# Fitting a minibinder to a clostridial PTS subunit IIB

How does a binder hold a surface that is partly oily and partly polar? This site on PTS sugar transporter subunit IIB from Clostridia mixes methionine, leucine and isoleucine, which favor burial, with glycine backbone and polar side chains, which need partners when water is displaced.

Target sequence: MKIITVCGMGLGTSLMMKMNIESVLKKLGKSAQIDNVDLGSIKGVDADLIIASKEMETRLNSLKCPKIFINNLIDQSELEQKLRDFFKN

Starting minibinder, 93 residues: SRRERRRALRRGRRLARRYLRDPELGPEARREIRAIYRFMRNAFLDAVDTIQASGKSRREKRREIRRLGREVVRAMAELFEEVRRRAIAAARA

In silico complex, binder last:
């Protein structure tokens, strides 16, 4: 399974998102390959899920890949619930 | 690898403490910096546990933990600076 995160600003935000996803996946008993991709490169990427901050939504909504948008990157509860919902389908 | 874990934790704590000493930060910014610090620290420790449990050699584990520690501290610095800049911009408005 391949998850792509999209970097809009700063390497710190990208690392934080990746580590947050890894922590939640471990809690759920899931594993995935997590890569960060710039907006300029996103059209060429084949992924099972895109996770990004909420402010990126308007730039990514044309993509057909399933998407999760996160309002607060520090709040693991939001990410965990949205990932649980994703895996139930 | 225990030494590399301790070194990274120390550097992250020192960095957070340096930012929290800035008298221009209001309580909202201080709360945000502490939350980022706690999150990144806990995520680092969880990742270290995963590396330690892997089948990699002791030397390889040490290198990965050292690299991860540097990346986490750098990420904290960038995130803390962003919070500081937002707090200063809000006060200026």
């Amino acid at each position: 399974m391949k998850i792509i995160t999209v970097c809009g600003m700063g390497l710190g935000t990208s690392l934080m998102m990746k580590m947050n996803i890894e922590s939640v996946l471990k809690k759920l008993g899931k594993s995935a390959q997590i890569d960060n991709v710039d907006l300029g490169s996103i059209k060429g990427v084949d992924a099972d899920l895109i996770i990004a901050s909420k402010e990126m939504e308007t730039r990514l909504n044309s993509l057909k890949c399933p998407k999760i948008f996160i309002n607060n990157l520090i709040d693991q509860s939001e990410l965990e619930q949205k990932l649980r919902d994703f895996f139930k389908n | 690898s225990r030494r590399e874990r301790r070194r990274a934790l120390r550097r992250g704590r020192r960095l957070a403490r340096r930012y929290l000493r800035d008298p221009e930060l209001g309580p909202e910014a201080r709360r945000e910096i502490r939350a980022i610090y706690r999150f990144m620290r806990n995520a680092f420790l969880d990742a270290v546990d995963t590396i330690q449990a892997s089948g990699k050699s002791r030397r390889e584990k040490r290198r990965e933990i050292r690299r991860l520690g540097r990346e986490v501290v750098r990420a904290m610095a960038e995130l803390f600076e962003e919070v500081r800049r937002r707090a200063i911009a809000a006060a200026r408005a």

No experiment stands behind these structures or binding outcomes; all are computed predictions.

The binder meets the site through its second helix (contacts between positions 35 and 50) and its third (around positions 68 to 79). Each variant is made from and compared with the template, the best design so far. Target residues are always labelled as such; all others belong to the binder.

## Variant 1

Once methionine 40 to phenylalanine and phenylalanine 44 to valine are introduced, the binder is predicted to bind more tightly. Met40 touches target Met16, whereas Phe40 also reaches target Leu15 and Met19. Position 44 only grazes target Met19 either way. Broader nonpolar coverage may outweigh losses elsewhere, such as Ile36 leaving target Ile74, but neither substitution is tested alone. Both carry forward.

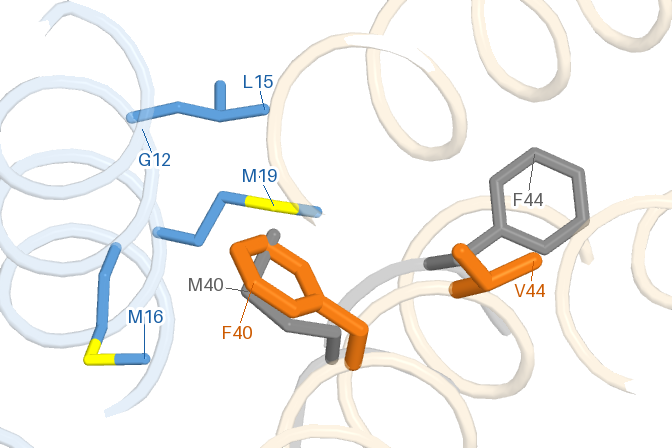
Methionine 40 to phenylalanine and phenylalanine 44 to valine, with old side chains gray, new ones orange, and target Leu15, Met16 and Met19 blue. Each close-up shows one of several predicted models, with close polar atoms joined by dashes; a bond that most other predictions lack is treated as absent in the text.

## Variant 2

With phenylalanine 39 to tyrosine and leucine 79 to isoleucine, the modelled grip loosens sharply. In the template, Phe39 lies against target Met16 and Asn20, and Leu79 against target Gly12. The variant cannot be placed reliably, so any penalty from the added hydroxyl or shifted branch is conjecture.

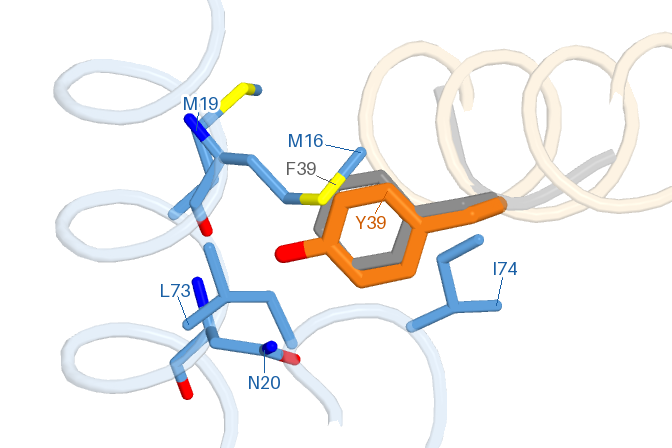
Phenylalanine 39 to tyrosine, laid onto the template's pose, near target Met16, Asn20 and Ile74.

## Variant 3

With alanine 43 to valine, glutamate 71 to aspartate and leucine 79 to isoleucine, predicted affinity falls steeply. The original residues touch target Met19, Leu15 and Gly12, respectively. No dependable complex emerges. Valine and isoleucine branch close to the backbone, which may suit these helices poorly.

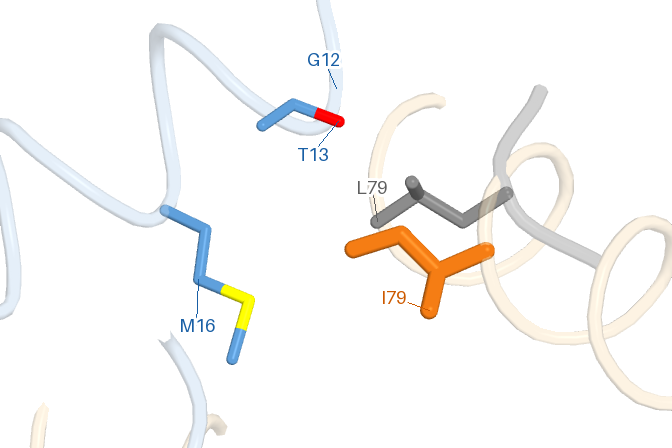
Leucine 79 to isoleucine beside target Gly12, Thr13 and Met16.

## Variant 4

The variant combining alanine 43 to glutamate and leucine 68 to phenylalanine is predicted to perform far worse than the template. Ala43 rests on target Met19, which Leu68 just brushes. A charge beside that nonpolar side chain could be costly, though the new geometry is uncertain.

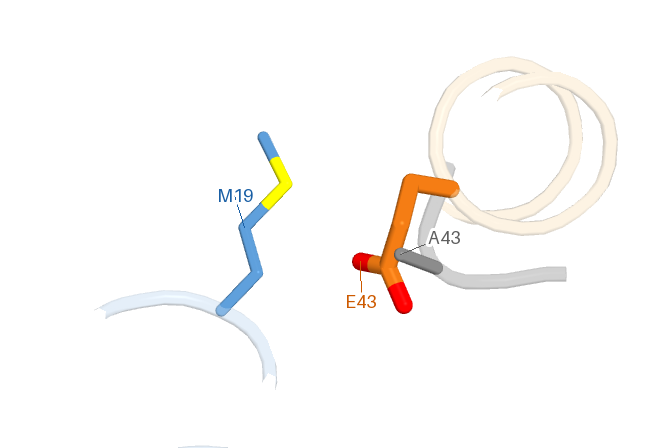
Alanine 43 to glutamate beside target Met19.

## Variant 5

Following phenylalanine 40 to methionine, alanine 43 to leucine and alanine 47 to histidine, computed affinity increases. The restored Met40 touches only target Met16, but Leu43 keeps target Met19 and adds target Asn20. Where Ala47 has no lasting partner, His47 leans on target Met19 and hydrogen-bonds to target Glu22. Leu68 also closes on target Met19, and Phe39 reaches target Gln76.

Surrounding a methionine while satisfying its polar neighbor plausibly helps, although no single substitution can be credited. All three join Val44 in the new template.

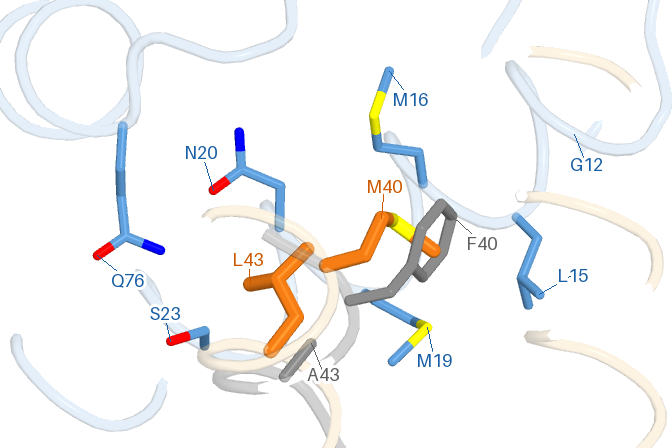
Phenylalanine 40 to methionine and alanine 43 to leucine near target Met16, Met19 and Asn20.

## Variant 6

Changing phenylalanine 39 to histidine and threonine 50 to lysine is expected to leave a much weaker binder. In the template, Phe39 nestles among target Met16, Asn20, Ile74 and Gln76, while Thr50 hydrogen-bonds to target Lys26. The variant's placement is unresolved, but histidine is less hydrophobic, and Lys50 might repel the target's lysine.

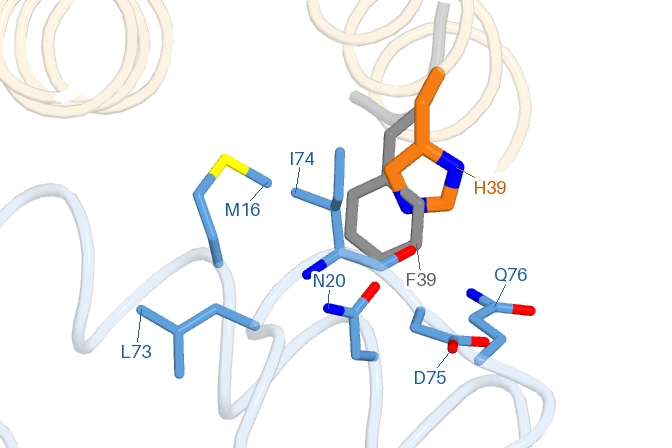
Phenylalanine 39 to histidine among target Met16, Asn20, Ile74 and Gln76.

## Variant 7

Once phenylalanine 39 to alanine and aspartate 46 to asparagine are introduced, the binder is predicted to bind far more loosely. The pair removes a well-surrounded ring and the charge behind Asp46's salt bridge to target Lys26. Either loss could matter, and no trustworthy structure distinguishes them.

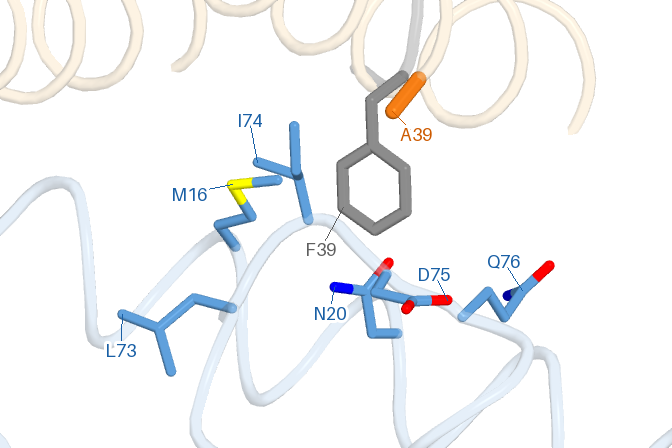
Phenylalanine 39 to alanine near target Met16, Asn20 and Ile74.

## Variant 8

The computed grip loosens greatly with leucine 43 to glutamine and alanine 75 to leucine. Leu43 covers target Met19 and Asn20, and Ala75 fits against target Gly12 and Leu15. Added polarity at the first position or bulk at the second may disturb the fit, but the variant finds no convincing orientation.

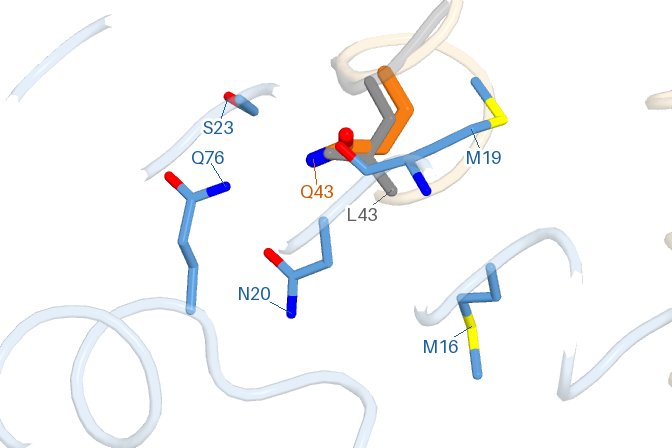
Leucine 43 to glutamine, laid onto the template's pose, near target Met19 and Asn20.

## Variant 9

With leucine 43 to methionine and glutamate 71 to leucine, predicted affinity falls sharply. Met43 adds contact with target Met16, Leu71 meets target Leu15 more fully, and Glu78 gains hydrogen bonding to target Thr13. However, Asp46 loses its salt bridge, Phe39 leaves target Gln76 and Ala75 leaves target Leu15. These losses may outweigh the gains.

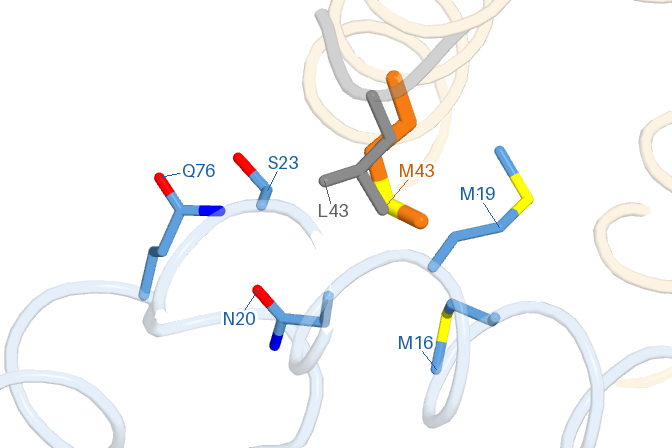
Leucine 43 to methionine beside target Met16, Met19 and Asn20.

## Variant 10

The variant carrying histidine 47 to phenylalanine and leucine 79 to tryptophan is predicted to perform far worse than the template. Phe47 touches target Met19 and Glu22 but cannot supply histidine's hydrogen bond. Trp79 trades target Gly12 for target Leu11, Leu73 and Ile74. Ala75's contacts and Asp46's salt bridge disappear, suggesting that the added bulk shifts the helices.

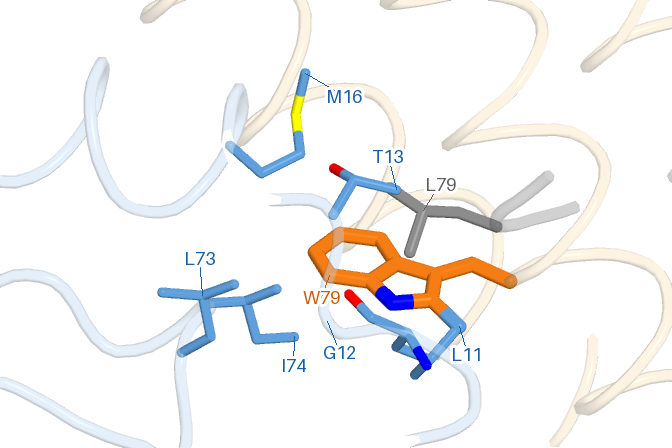
Leucine 79 to tryptophan near target Leu11, Gly12, Leu73 and Ile74.

## Variant 11

Following leucine 43 to glutamine and aspartate 46 to tryptophan, modelled affinity decreases greatly. Gln43 leaves target Asn20 and hydrogen-bonds to target Ser23. Trp46 spreads over target Glu22, Ser23 and Lys26 without aspartate's hydrogen bond or salt bridge. His47's bond to target Glu22 and Thr50's to target Lys26 also go. Covering this polar patch seems a poor substitute for pairing with it.

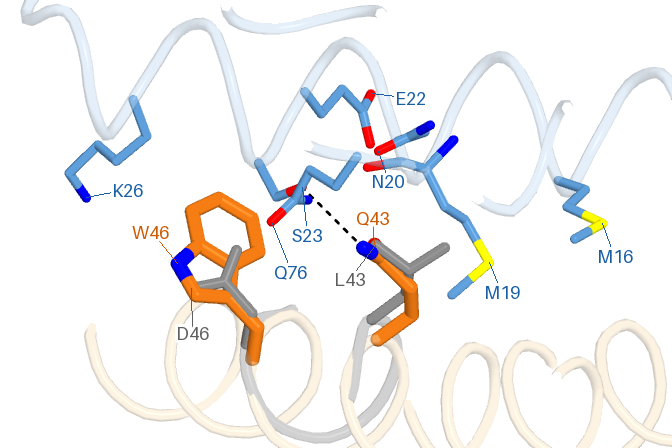
Leucine 43 to glutamine and aspartate 46 to tryptophan near target Met19, Glu22, Ser23 and Lys26.

## Variant 12

Changing phenylalanine 39 to leucine, glutamate 78 to serine and leucine 79 to isoleucine is expected to give a much weaker binder. Leu39 misses target Asn20, and Ser78 lacks glutamate's hydrogen bonds to the backbone of target Leu11 and Gly12. Ile79 adds contact with target Thr13 and Met16, apparently without compensating.

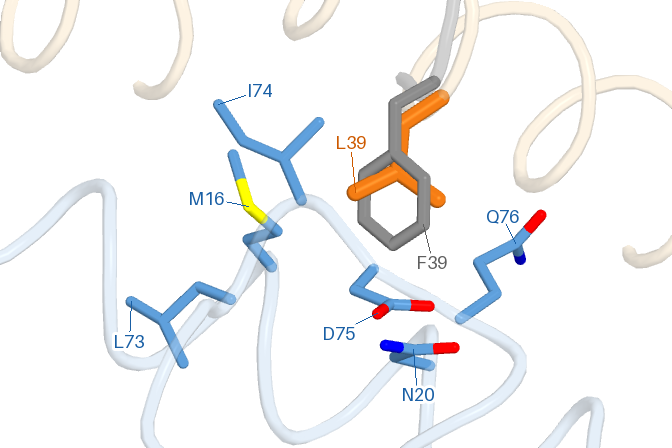
Phenylalanine 39 to leucine among target Met16, Asn20, Ile74 and Gln76.

## Variant 13

Once histidine 47 to tyrosine and glutamate 71 to tyrosine are introduced, predicted binding is far looser. Tyr47 keeps histidine's partners and Tyr71 settles against target Leu15, so the local contacts do not explain the result. The cost may lie elsewhere: Asp46's salt bridge breaks, Leu43 leaves target Asn20 and Phe39 leaves target Gln76.

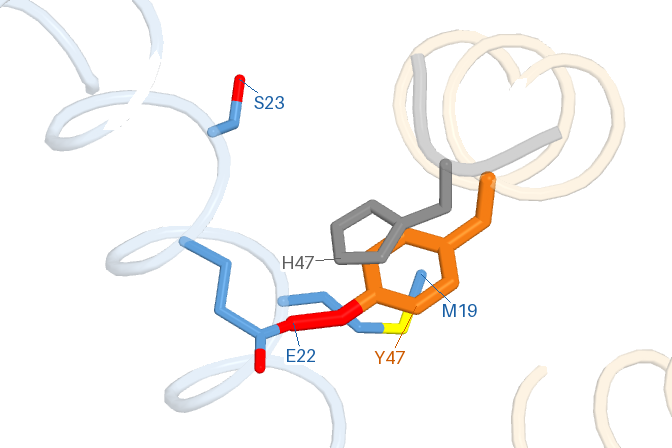
Histidine 47 to tyrosine beside target Met19, Glu22 and Ser23.

## Variant 14

With valine 44 to phenylalanine and glutamate 78 to aspartate, the modelled grip tightens greatly. The restored Phe44, like valine, only skims target Met19. Glu78 hydrogen-bonds to the backbone of target Leu11 and Gly12, whereas Asp78 bonds to and rests against that glycine alone.

A shorter acid may lose less freedom on binding, and phenylalanine may support the helix better than valine. The contacts alone do not explain so large a gain, and both substitutions enter the template together.

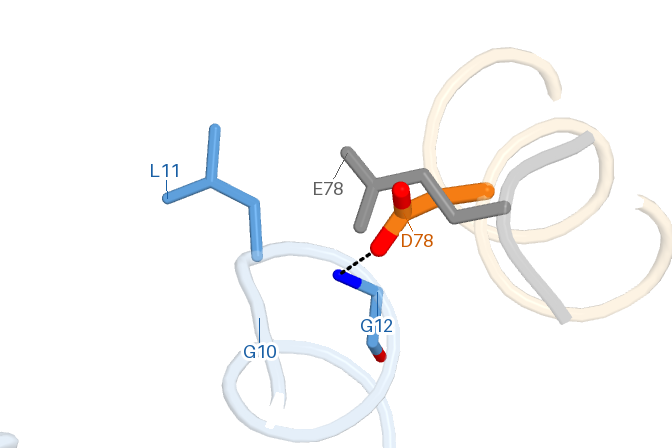
Glutamate 78 to aspartate beside target Gly10, Leu11 and Gly12.

## Variant 15

With alanine 35 to aspartate, leucine 43 to valine and glutamate 71 to tyrosine, computed affinity falls steeply. Of the replaced residues, only Leu43 makes substantial contact. Valine shortens its reach, and Asp35 could bring charge near target Ile74, but without a reliable complex these remain guesses.

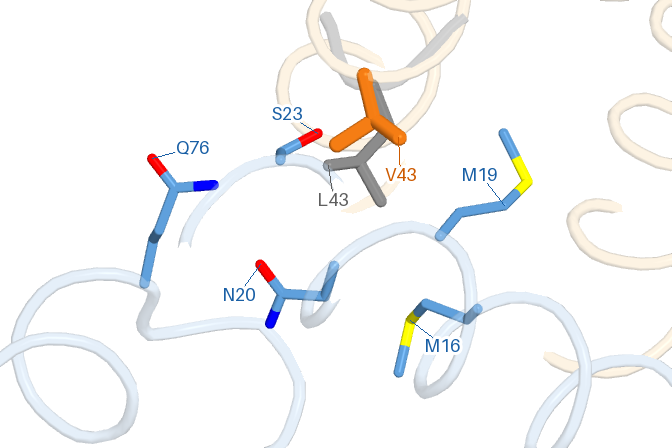
Leucine 43 to valine near target Met19 and Asn20.

## Variant 16

The variant with phenylalanine 39 to isoleucine and aspartate 78 to glutamate is predicted to perform far worse than the template. Ile39 keeps target Met16 and Ile74 but exchanges target Asn20 for target Gln76. Glu78 regains the backbone bond to target Leu11, a reminder that added hydrogen bonding does not guarantee a better design.

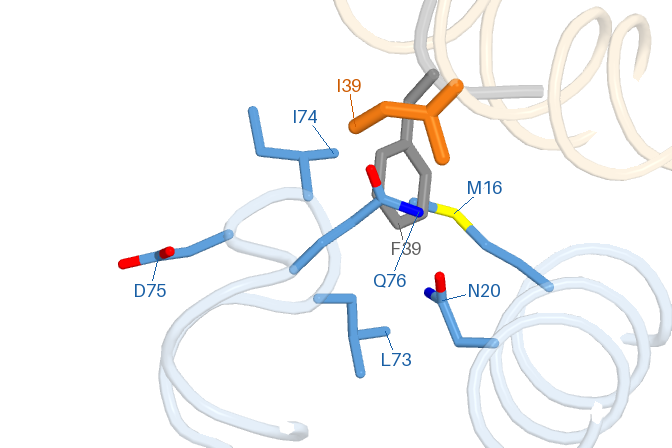
Phenylalanine 39 to isoleucine among target Met16, Asn20, Ile74 and Gln76.

## Variant 17

Following phenylalanine 39 to leucine and alanine 75 to leucine, predicted affinity decreases sharply. Leu39 retains only target Ile74. Leu75 touches target Gly12 and Met16, while Asp78 and Leu79 both lose that glycine. The larger residue at 75 may be propping the third helix away.

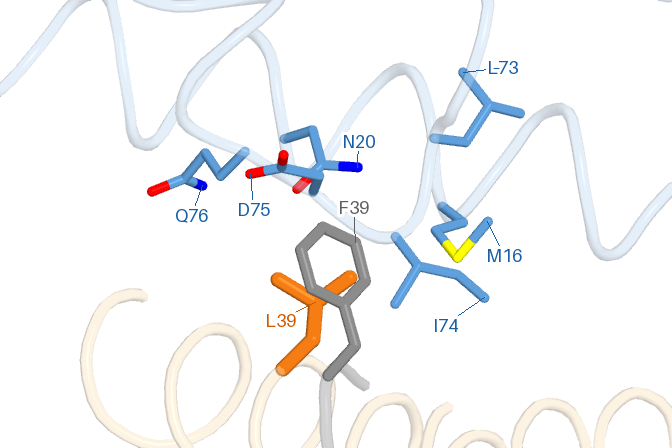
Phenylalanine 39 to leucine near target Met16, Asn20 and Ile74.

## Variant 18

Changing leucine 43 to methionine and leucine 79 to serine is expected to leave a far weaker binder. Met43 keeps target Met19 but swaps target Asn20 for target Ser23. Ser79 scarcely reaches target Gly12 and Met16, which leucine covers, and Asp78 loses its hold on the glycine. Nonpolar packing may therefore help position the neighboring hydrogen bond.

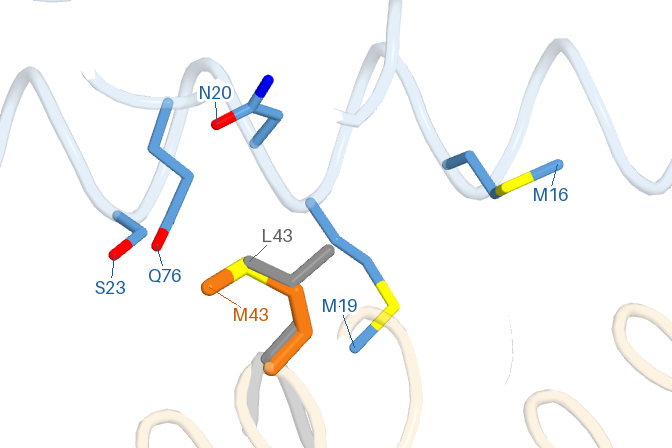
Leucine 43 to methionine beside target Met19, Asn20 and Ser23.

## Variant 19

Once aspartate 46 to isoleucine and aspartate 78 to glutamine are introduced, the binder is predicted to bind much more loosely. Ile46 touches target Ser23 but forfeits the hydrogen bond to it and the salt bridge to target Lys26. Gln78 still bonds to the backbone of target Gly12, though without a charge. Losing either acid could contribute.

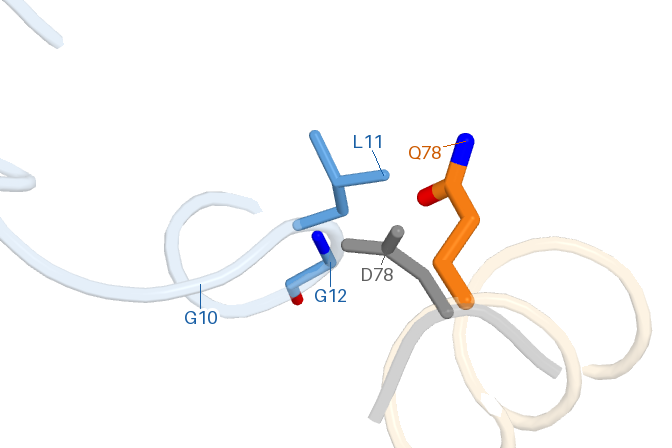
Aspartate 78 to glutamine beside target Gly10, Leu11 and Gly12.

## What this target wants

The best design is variant 14, predicted to bind far better than the start. Positions 40 and 44 are back to their original residues, leaving alanine 43 to leucine, alanine 47 to histidine and glutamate 78 to aspartate.

Final sequence: SRRERRRALRRGRRLARRYLRDPELGPEARREIRAIYRFMRNLFLDHVDTIQASGKSRREKRREIRRLGREVVRAMADLFEEVRRRAIAAARA

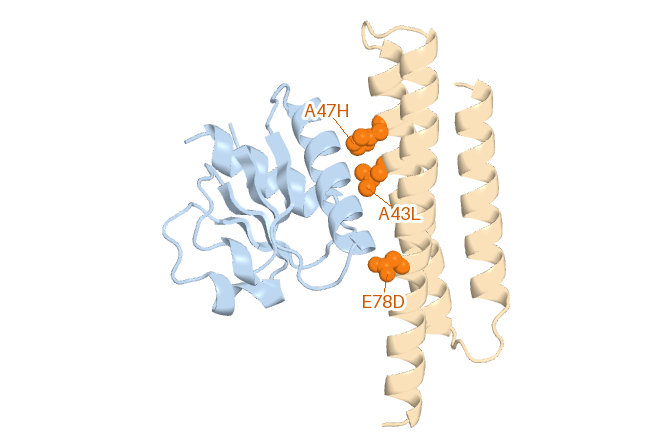
The final complex, with the target pale blue, the binder pale orange and side chains that differ from the start as orange spheres.

Because substitutions come in groups, preferences at single positions are inferences. The predictions favor a nonpolar center: Phe39 across target Met16, Asn20 and Ile74, Met40 on target Met16, and Leu43, Leu68 and Val72 around target Met19. Beside it they favor matched polar partners: His47 for target Glu22, Asp46 for target Ser23 and Lys26, and Thr50 for that same lysine. Around target Gly12, they favor small Ala75, the short acid Asp78 and nonpolar Leu79.

The predictions argue against replacing the ring at 39, putting polar or beta-branched residues or methionine at 43, enlarging 75 or 79, and removing the charge at 46. They also disfavor designs that gain local contact while losing the salt bridge between Asp46 and target Lys26.